Shaping a nanobody against a bacteriocin immunity protein

The surface covered by this nanobody lay across helices and a connecting loop of the bacteriocin immunity protein from Intestinibaculum porci. The helices offered aromatic and small hydrophobic side chains among charged and polar ones, while the loop offered a glutamine and exposed backbone. All structures and binding effects described here were computed, not measured.

The target sequence, which may be one domain of the protein: MNRKKSVFSFLNQVLDDQSLNPQEYTVIKKCADEIEQGTDINRALLTLKATLSALSVKQELSPSGLSCLSEISRREPSTSVSSMWNFMMKKKKD

The starting nanobody: QVQLQESGGGLVQAGGSLRLTCALSERTSSINTLGWFRQPPGKEREFVASLKVDIGTTHYTDSVKGRFTISRDNAENTLYLQMNSLKTEDTAVYYCAAGRYYASYRAERYDYWGQGTQVTVSS

In silico complex, binder last:
């Protein structure tokens, strides 16, 4: 499975949510752009997580933005098993 | 970069039909949505129709449902808008647009725009 295509498809589906506020849309689109341009997927997702987390602390995330943050956090590799990321992504459930 | 050029606009009587064509100079596979917008005289640009490139799903503004059809020809890299049962309120400059991600009805989410083609519907 091409992980880049899987993550891109996820981000594209998130960007399809018309209820995203402009701030959420901008940061998620930037993440997708970076991945398409060759940025390391884990680094791009960590940057997105950090940005969305900062918005969450300021109570500026919509329900859709919170769902995105939850999903990228769920997909994050564990502290000791970074290779488990591919195992955890969509292999077992959609 | 993707360049878009509309054609097929003109003057048509109410009840008539017109087909708009948008030629895309796409050199990448990064386009995921195609759309048509219009700007009526003295009004803001408004959404008409969109198409998700990979799965073919379409969305239309309510006022054009059943009368307008968005479609594309993959071989010729061309987007169409078939407009039937035209009304005077359909008079506008029509724009085609392309987005790198799904964008549906939100104009600000489209990355590339054509220059527009005038459609005038007379009674």
């Amino acid at each position: 499975m091409n992980r880049k295509k899987s993550v891109f498809s996820f981000l594209n589906q998130v960007l399809d949510d018309q209820s995203l506020n402009p701030q959420e849309y901008t940061v998620i689109k930037k993440c997708a752009d970076e991945i398409e341009q060759g940025t390391d997927i884990n680094r791009a997702l960590l940057t997105l997580k950090a940005t969305l987390s900062a918005l969450s602390v300021k109570q500026e995330l919509s329900p859709s933005g919170l769902s995105c943050l939850s999903e990228i956090s769920r997909r994050e590799p564990s502290t000791s098993v970074s290779s488990m990321w591919n195992f955890m992504m969509k292999k077992k459930k959609d | 970069q993707v360049q878009l050029q509309e054609s097929g606009g003109g003057l048509v009587q109410a009840g008539g039909s017109l087909r708009l064509t948008c030629a895309l100079s796409e050199r990448t596979s990064s386009i995921n949505t195609l759309g048509w917008f219009r700007q009526p005289p003295g009004k803001e640009r408004e959404f008409v129709a969109s198409l998700k490139v990979d799965i073919g799903t379409t969305h239309y503004t309510d006022s054009v449902k059943g009368r307008f059809t968005i479609s594309r020809d993959n071989a010729e890299n061309t987007l169409y808008l078939q407009m039937n049962s035209l009304k005077t309120e359909d008079t506008a400059v029509y724009y085609c647009a392309a987005g790198r991600y799904y964008a549906s009805y939100r104009a600000e989410r489209y990355d590339y725009w054509g220059q527009g083609t005038q459609v005038t519907v007379s009674s």

Residues are numbered sequentially along each chain, not by an antibody scheme. The starting interface came mostly from the binder's third hypervariable loop, CDR3. Its Y101 lay against target F8, N12, L15, K29, A32 and D33, and its Y102 against target N12 and D16. Binder residues 104 to 106 gathered around target Q18, and binder R109 reached the backbone of the target loop. Binder K52, R100 and D111 formed salt bridges with target D16, D33 and K29, respectively. This design was the first running best, and each mutant was built on the running best and compared with it.

The first mutant was R109→K/D111→N. Binder R109 had hydrogen-bonded to the backbone of target L15, D17 and L20 while resting on target Y25, and binder D111 had paired with target K29. Under these changes, predicted binding was far worse, and no reliable complex emerged. Lysine keeps the charge but lacks arginine's flat array of hydrogen-bond donors, and asparagine cannot form a salt bridge. Either loss could have been responsible.

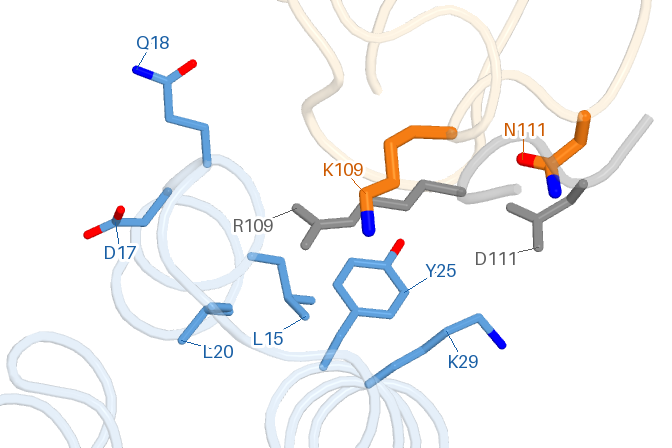
R109→K/D111→N is shown near target L15, D17, L20, Y25 and K29, with old side chains gray, new ones orange and target residues blue. Here and below, any dashes link polar atoms that lie close in one sampled model; the text goes by what most predictions agree on, which may be fewer bonds.

The mutant K52→R/Y105→H altered the CDR2 lysine that paired with target D16 and a tyrosine that lay against target Q18. When it was introduced, modelled binding declined. Binder R52 kept the salt bridge, but H105 made no lasting contact. Binder Y102 also lost its hold on target N12 and touched Q18 instead, so the cost may have come partly through a residue that was never changed.

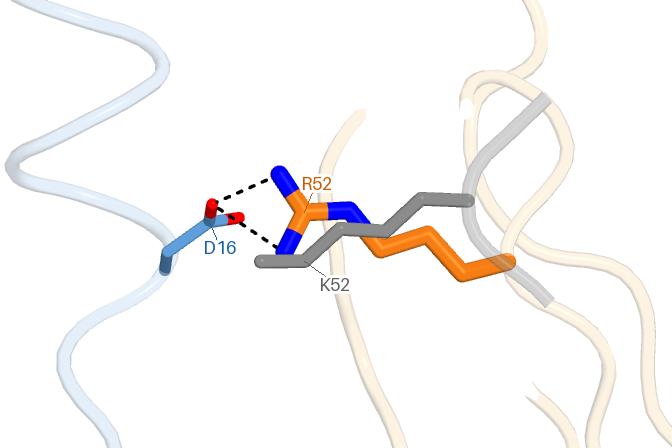
K52→R is shown beside target D16.

In N32→T/Y102→N, the original binder N32, in CDR1, had only grazed target F8 and N12. Binder Y102 had rested on target N12 and D16, with a hydrogen bond from its backbone to N12. In the presence of both changes, predicted binding appeared greatly diminished. The nanobody could not be placed with confidence. Loss of the aromatic ring was a plausible cause, although this pair alone could not establish it.

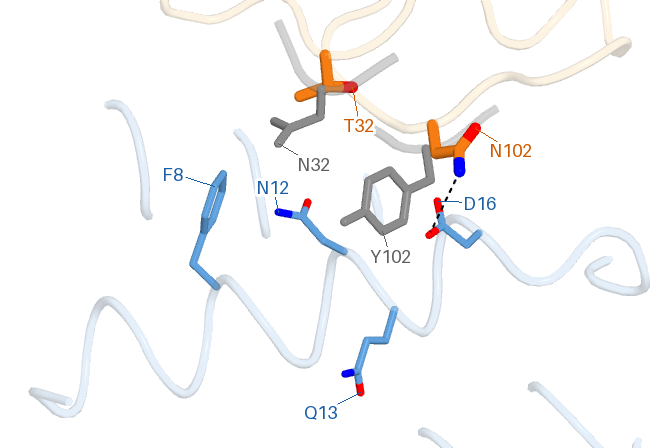
N32→T/Y102→N is shown with target F8, N12, Q13 and D16.

Y105→R replaced the ring lying against target Q18. Binding-wise, this mutant was predicted to be essentially unchanged, and it was not kept. The arginine only brushed Q18, which suggested that close packing from this position contributed little.

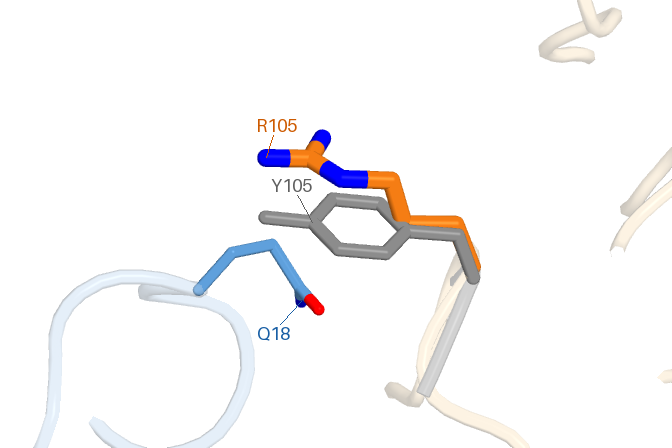
Y105→R is shown next to target Q18.

S30→A/R109→V changed a serine in faint contact with target E36, along with the arginine that held the target loop. Given these changes, the model expected much weaker binding and found no convincing pose. A short, nonpolar valine cannot supply arginine's hydrogen bonds, which seemed a likelier cause than the loss of the peripheral serine.

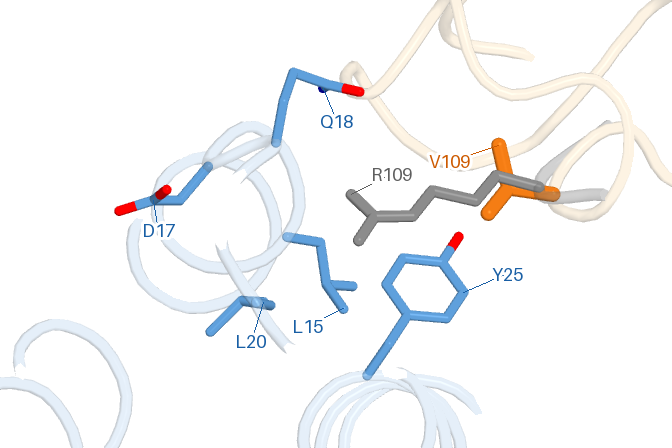
R109→V is laid onto the earlier design's pose, near target L15, D17, L20 and Y25.

A103→L/R109→G changed the same arginine and an alanine that grazed target Q18. In silico, the pair lowered predicted affinity sharply, leaving no dependable structure to inspect. Glycine removes the side chain altogether and may have loosened CDR3, though crowding by the larger leucine could not be excluded.

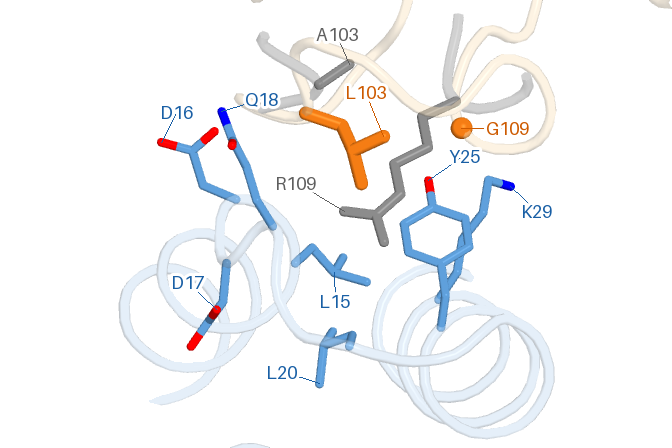
A103→L/R109→G is shown with target L15, D17, Q18, L20 and Y25.

Y102→E changed only the tyrosine that covered target N12 and D16. Under this change, computed binding was far worse, and the pose became uncertain. The tyrosine's packing was probably important, as the earlier asparagine mutant had hinted. Glutamate would also bring a negative charge close to target D16.

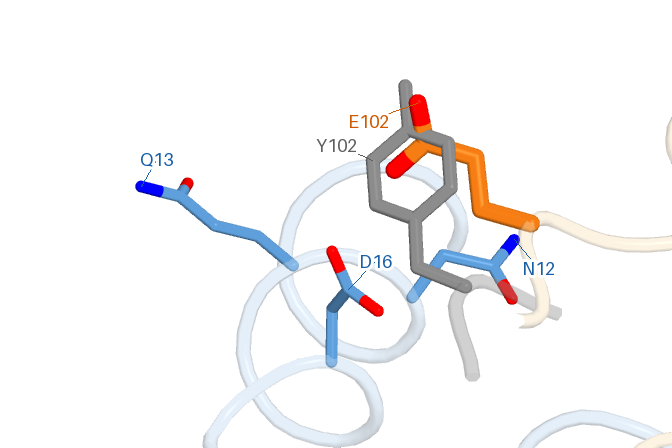
Y102→E is shown with target N12, Q13 and D16.

In S104→N/D111→W, the serine had touched target Q18 and the aspartate had paired with target K29. When these changes entered the running best, predicted binding declined steeply, with no trustworthy pose. Both mutants lacking binder D111 had now fared badly. That was consistent with a useful salt bridge, but each had carried a second change.

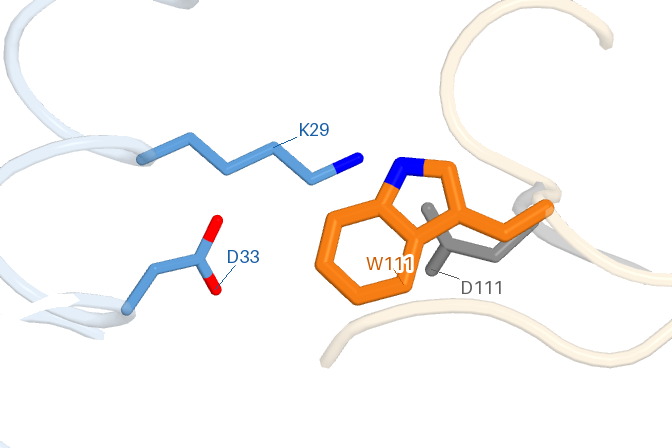
D111→W is laid onto the earlier design's pose, beside target K29 and D33.

R109→Y changed only the arginine that bonded to the target loop and rested on target Y25. In its presence, modelled binding appeared diminished. The tyrosine still lay against Y25, but the bonds to the loop backbone were gone. Binder R106 also stopped packing against target Q18, while the backbone of binder Y102 gained a hydrogen bond to target Y25. The ring apparently replaced arginine's flat surface without replacing its hydrogen bonding.

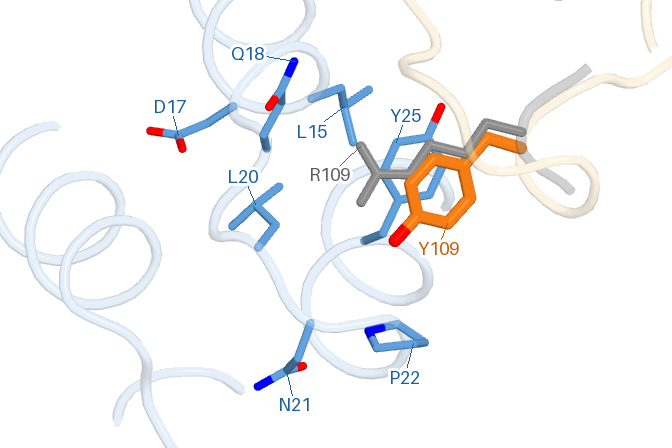
R109→Y is shown with target L15, D17, Q18, L20 and Y25.

N32→T was then made alone, at the position that grazed target F8 and N12. Binding-wise, the mutant was predicted to be improved, and it became the running best. The threonine packed against F8 and hydrogen-bonded to N12, so its methyl and hydroxyl groups seemed to suit this mixed patch. The result also pointed to Y102→N as the harmful half of the earlier pair, showing how one change can hide the benefit of another.

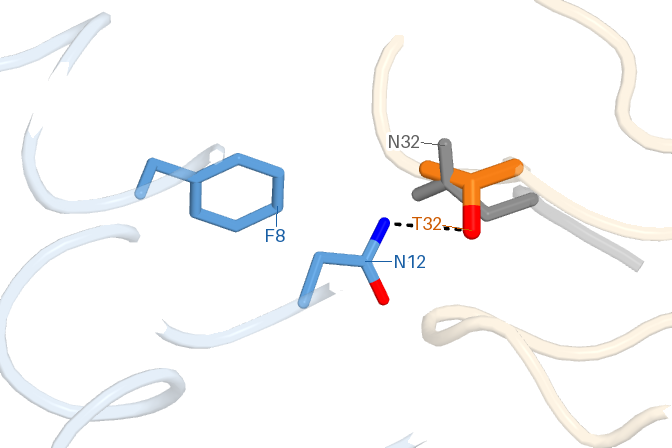
N32→T is shown beside target F8 and N12.

R100→Y/R109→G replaced two binder arginines. R100 had paired with target D33 while sitting near the like charge of target K29, and R109 had held the backbone of target L15 and D17 and rested on Y25. Given this pair, the model expected greatly diminished binding and could not settle on a complex. Any relief of repulsion was presumably outweighed by the lost salt bridge, the lost loop contacts or both.

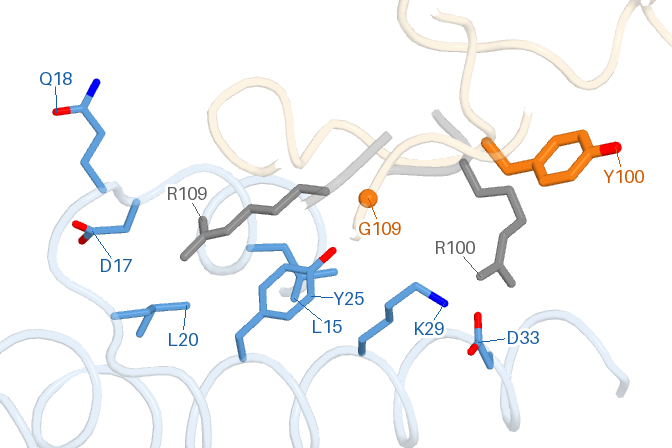
R100→Y/R109→G is shown with target L15, D17, Y25, K29 and D33.

A103→T/S104→R changed neighbours that, in the running best, only skimmed target D16 and Q18. In silico, the pair raised expected affinity, and both changes were carried forward. Binder T103 remained marginal, whereas R104 formed a salt bridge with target D16 and lay against Q18. Binder Y102 gained contact with target Q13. Against this, target N12 lost its hydrogen bond with binder T32 and its packing with binder Y101, and binder R106 lost a hydrogen bond to target Q18. The new charge pair was the likeliest source of the gain, although it was not tested alone.

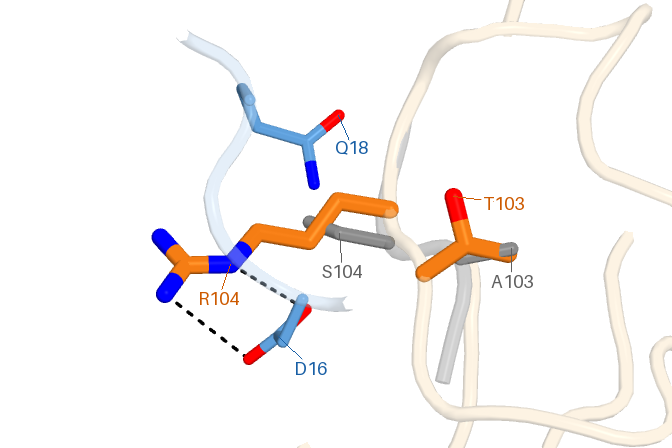
A103→T/S104→R is shown with target D16 and Q18.

Y102→F removed just the hydroxyl from the ring covering target N12, Q13 and D16. Under this change, predicted binding was worse. Phenylalanine kept the same contacts, including the backbone hydrogen bond, though binder T32 no longer packed against target F8. The contacts at position 102 did not explain the decline.

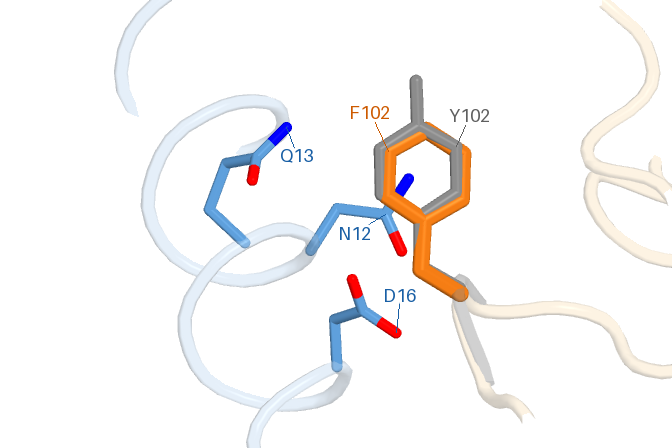
Y102→F is shown against target N12, Q13 and D16.

In Y105→H/R109→W, the tyrosine had rested on target Q18, and the arginine had bonded to the backbone of target D17 and L20 and lain against Y25. When the pair was introduced, computed binding fell a long way, and no pose was credible. Tryptophan probably could not reproduce arginine's hydrogen bonding, and the histidine, present in an earlier weaker mutant, may have added to the loss.

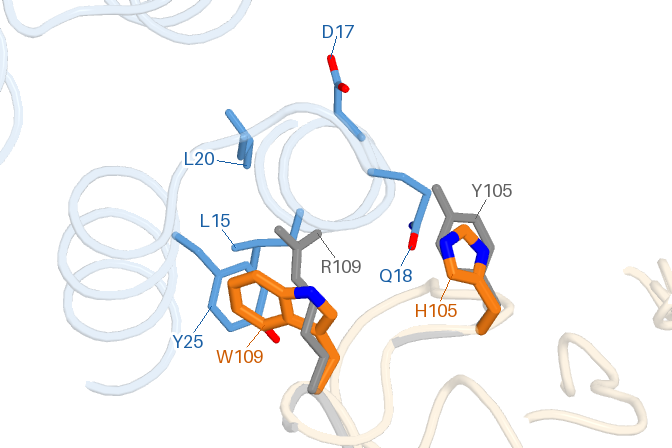
Y105→H/R109→W is laid onto the earlier design's pose, near target D17, Q18, L20 and Y25.

Y101→F/Y102→E changed adjacent binder tyrosines. Y101 had contacted target F8, L15, K29, A32 and D33, hydrogen-bonding to the side chain and backbone of D33, while Y102 had covered target N12, Q13 and D16. With both changes present, predicted binding appeared severely diminished, and the binder had no well-defined position. Y102→E had already been very costly alone, so the value of the Y101 hydroxyl could not be judged.

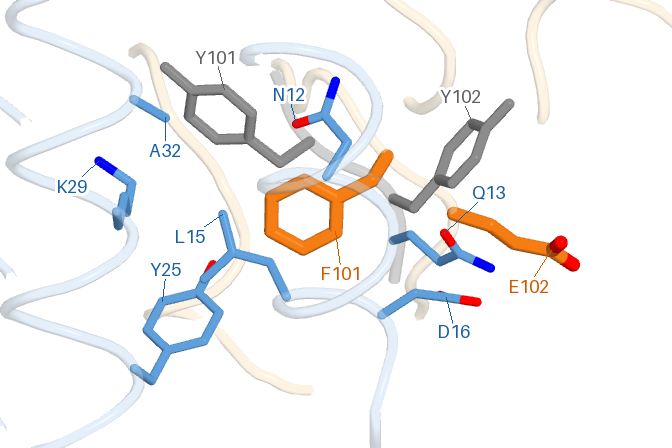
Y101→F/Y102→E is shown with target N12, L15, D16, K29 and A32.

T32→Y/R106→L replaced the threonine against target F8 and an arginine that hydrogen-bonded to the backbone of target Q18. Binding-wise, the mutant was computed to be improved, and it became the running best. Binder Y32 kept the contact with target F8, L106 packed against target Q18, and binder Y101 regained its contact with target N12. A broader ring against F8 or nonpolar packing along Q18 may have helped, but the two effects were not separated.

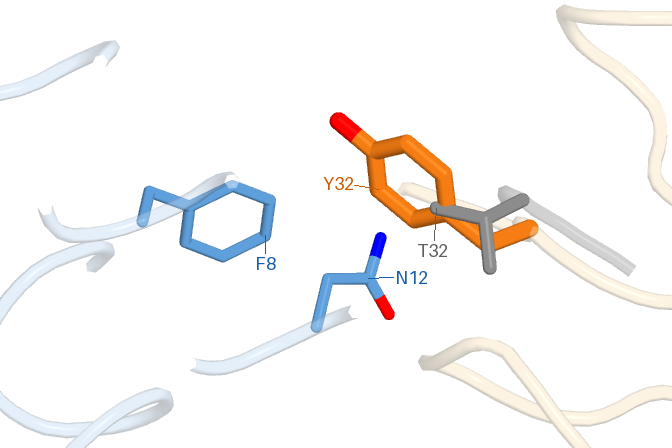
T32→Y is shown beside target F8 and N12.

In Y101→E/Y105→T, binder Y101 had spanned target F8, N12, L15, K29, A32 and D33, while binder Y105 had met target Q18 through packing and a backbone hydrogen bond. Given these changes, the model expected far weaker binding and offered no reliable arrangement. Because position 105 had earlier tolerated arginine, the likelier cause was the glutamate, which would put a negative charge on a partly hydrophobic patch beside target D33.

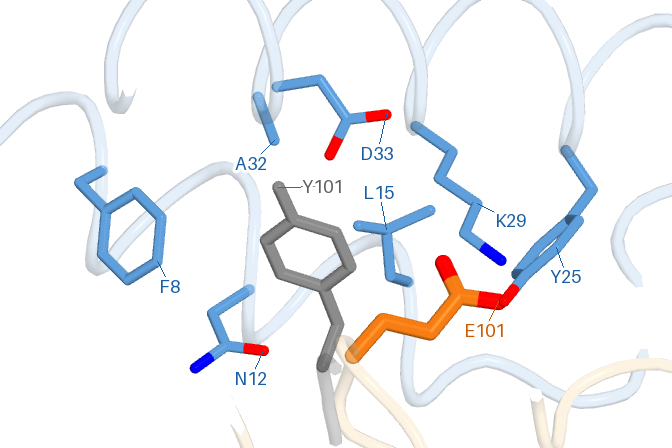
Y101→E is laid onto the earlier design's pose, among target F8, L15, K29, A32 and D33.

The best design overall carried N32→Y/A103→T/S104→R/R106→L, with position 32 reached by way of threonine. It was predicted to bind far better than the start, and its interface was modelled with confidence.

The final nanobody: QVQLQESGGGLVQAGGSLRLTCALSERTSSIYTLGWFRQPPGKEREFVASLKVDIGTTHYTDSVKGRFTISRDNAENTLYLQMNSLKTEDTAVYYCAAGRYYTRYLAERYDYWGQGTQVTVSS

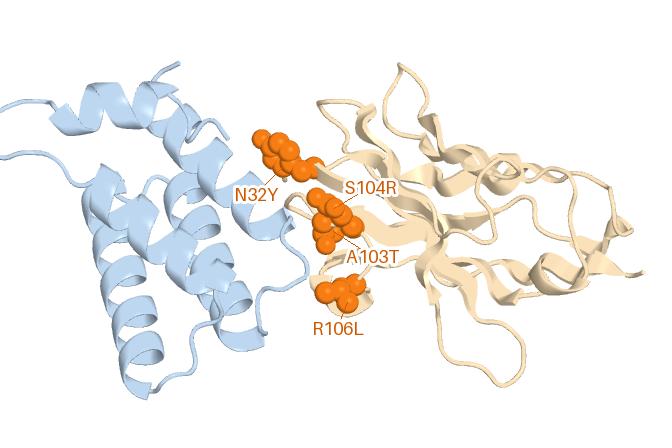
The whole final complex is shown with the target pale blue, the binder pale orange and the side chains that differ from the start as orange spheres.

For this target, the predictions favored an interface carried by binder positions 101, 102 and 109. Tyrosine at 101 spanned the patch from target F8 to D33, though it was never changed alone. Tyrosine at 102 covered target N12, Q13 and D16 and was preferred even to phenylalanine. Arginine at 109 combined hydrogen bonds to the target loop with packing on target Y25, and every mutant that replaced it was predicted to bind less well.

Around that core, the favored design matched the target's charges, with binder K52 and R104 at target D16, binder R100 at target D33, and binder D111 at target K29. The predictions also favored threonine or tyrosine at binder position 32, against target F8, the tyrosine arriving together with a leucine at 106 against target Q18. They argued against acidic residues at binder positions 101 and 102, against giving up either ring or the aspartate at 111, and against assuming that a chemically similar side chain would do the same job.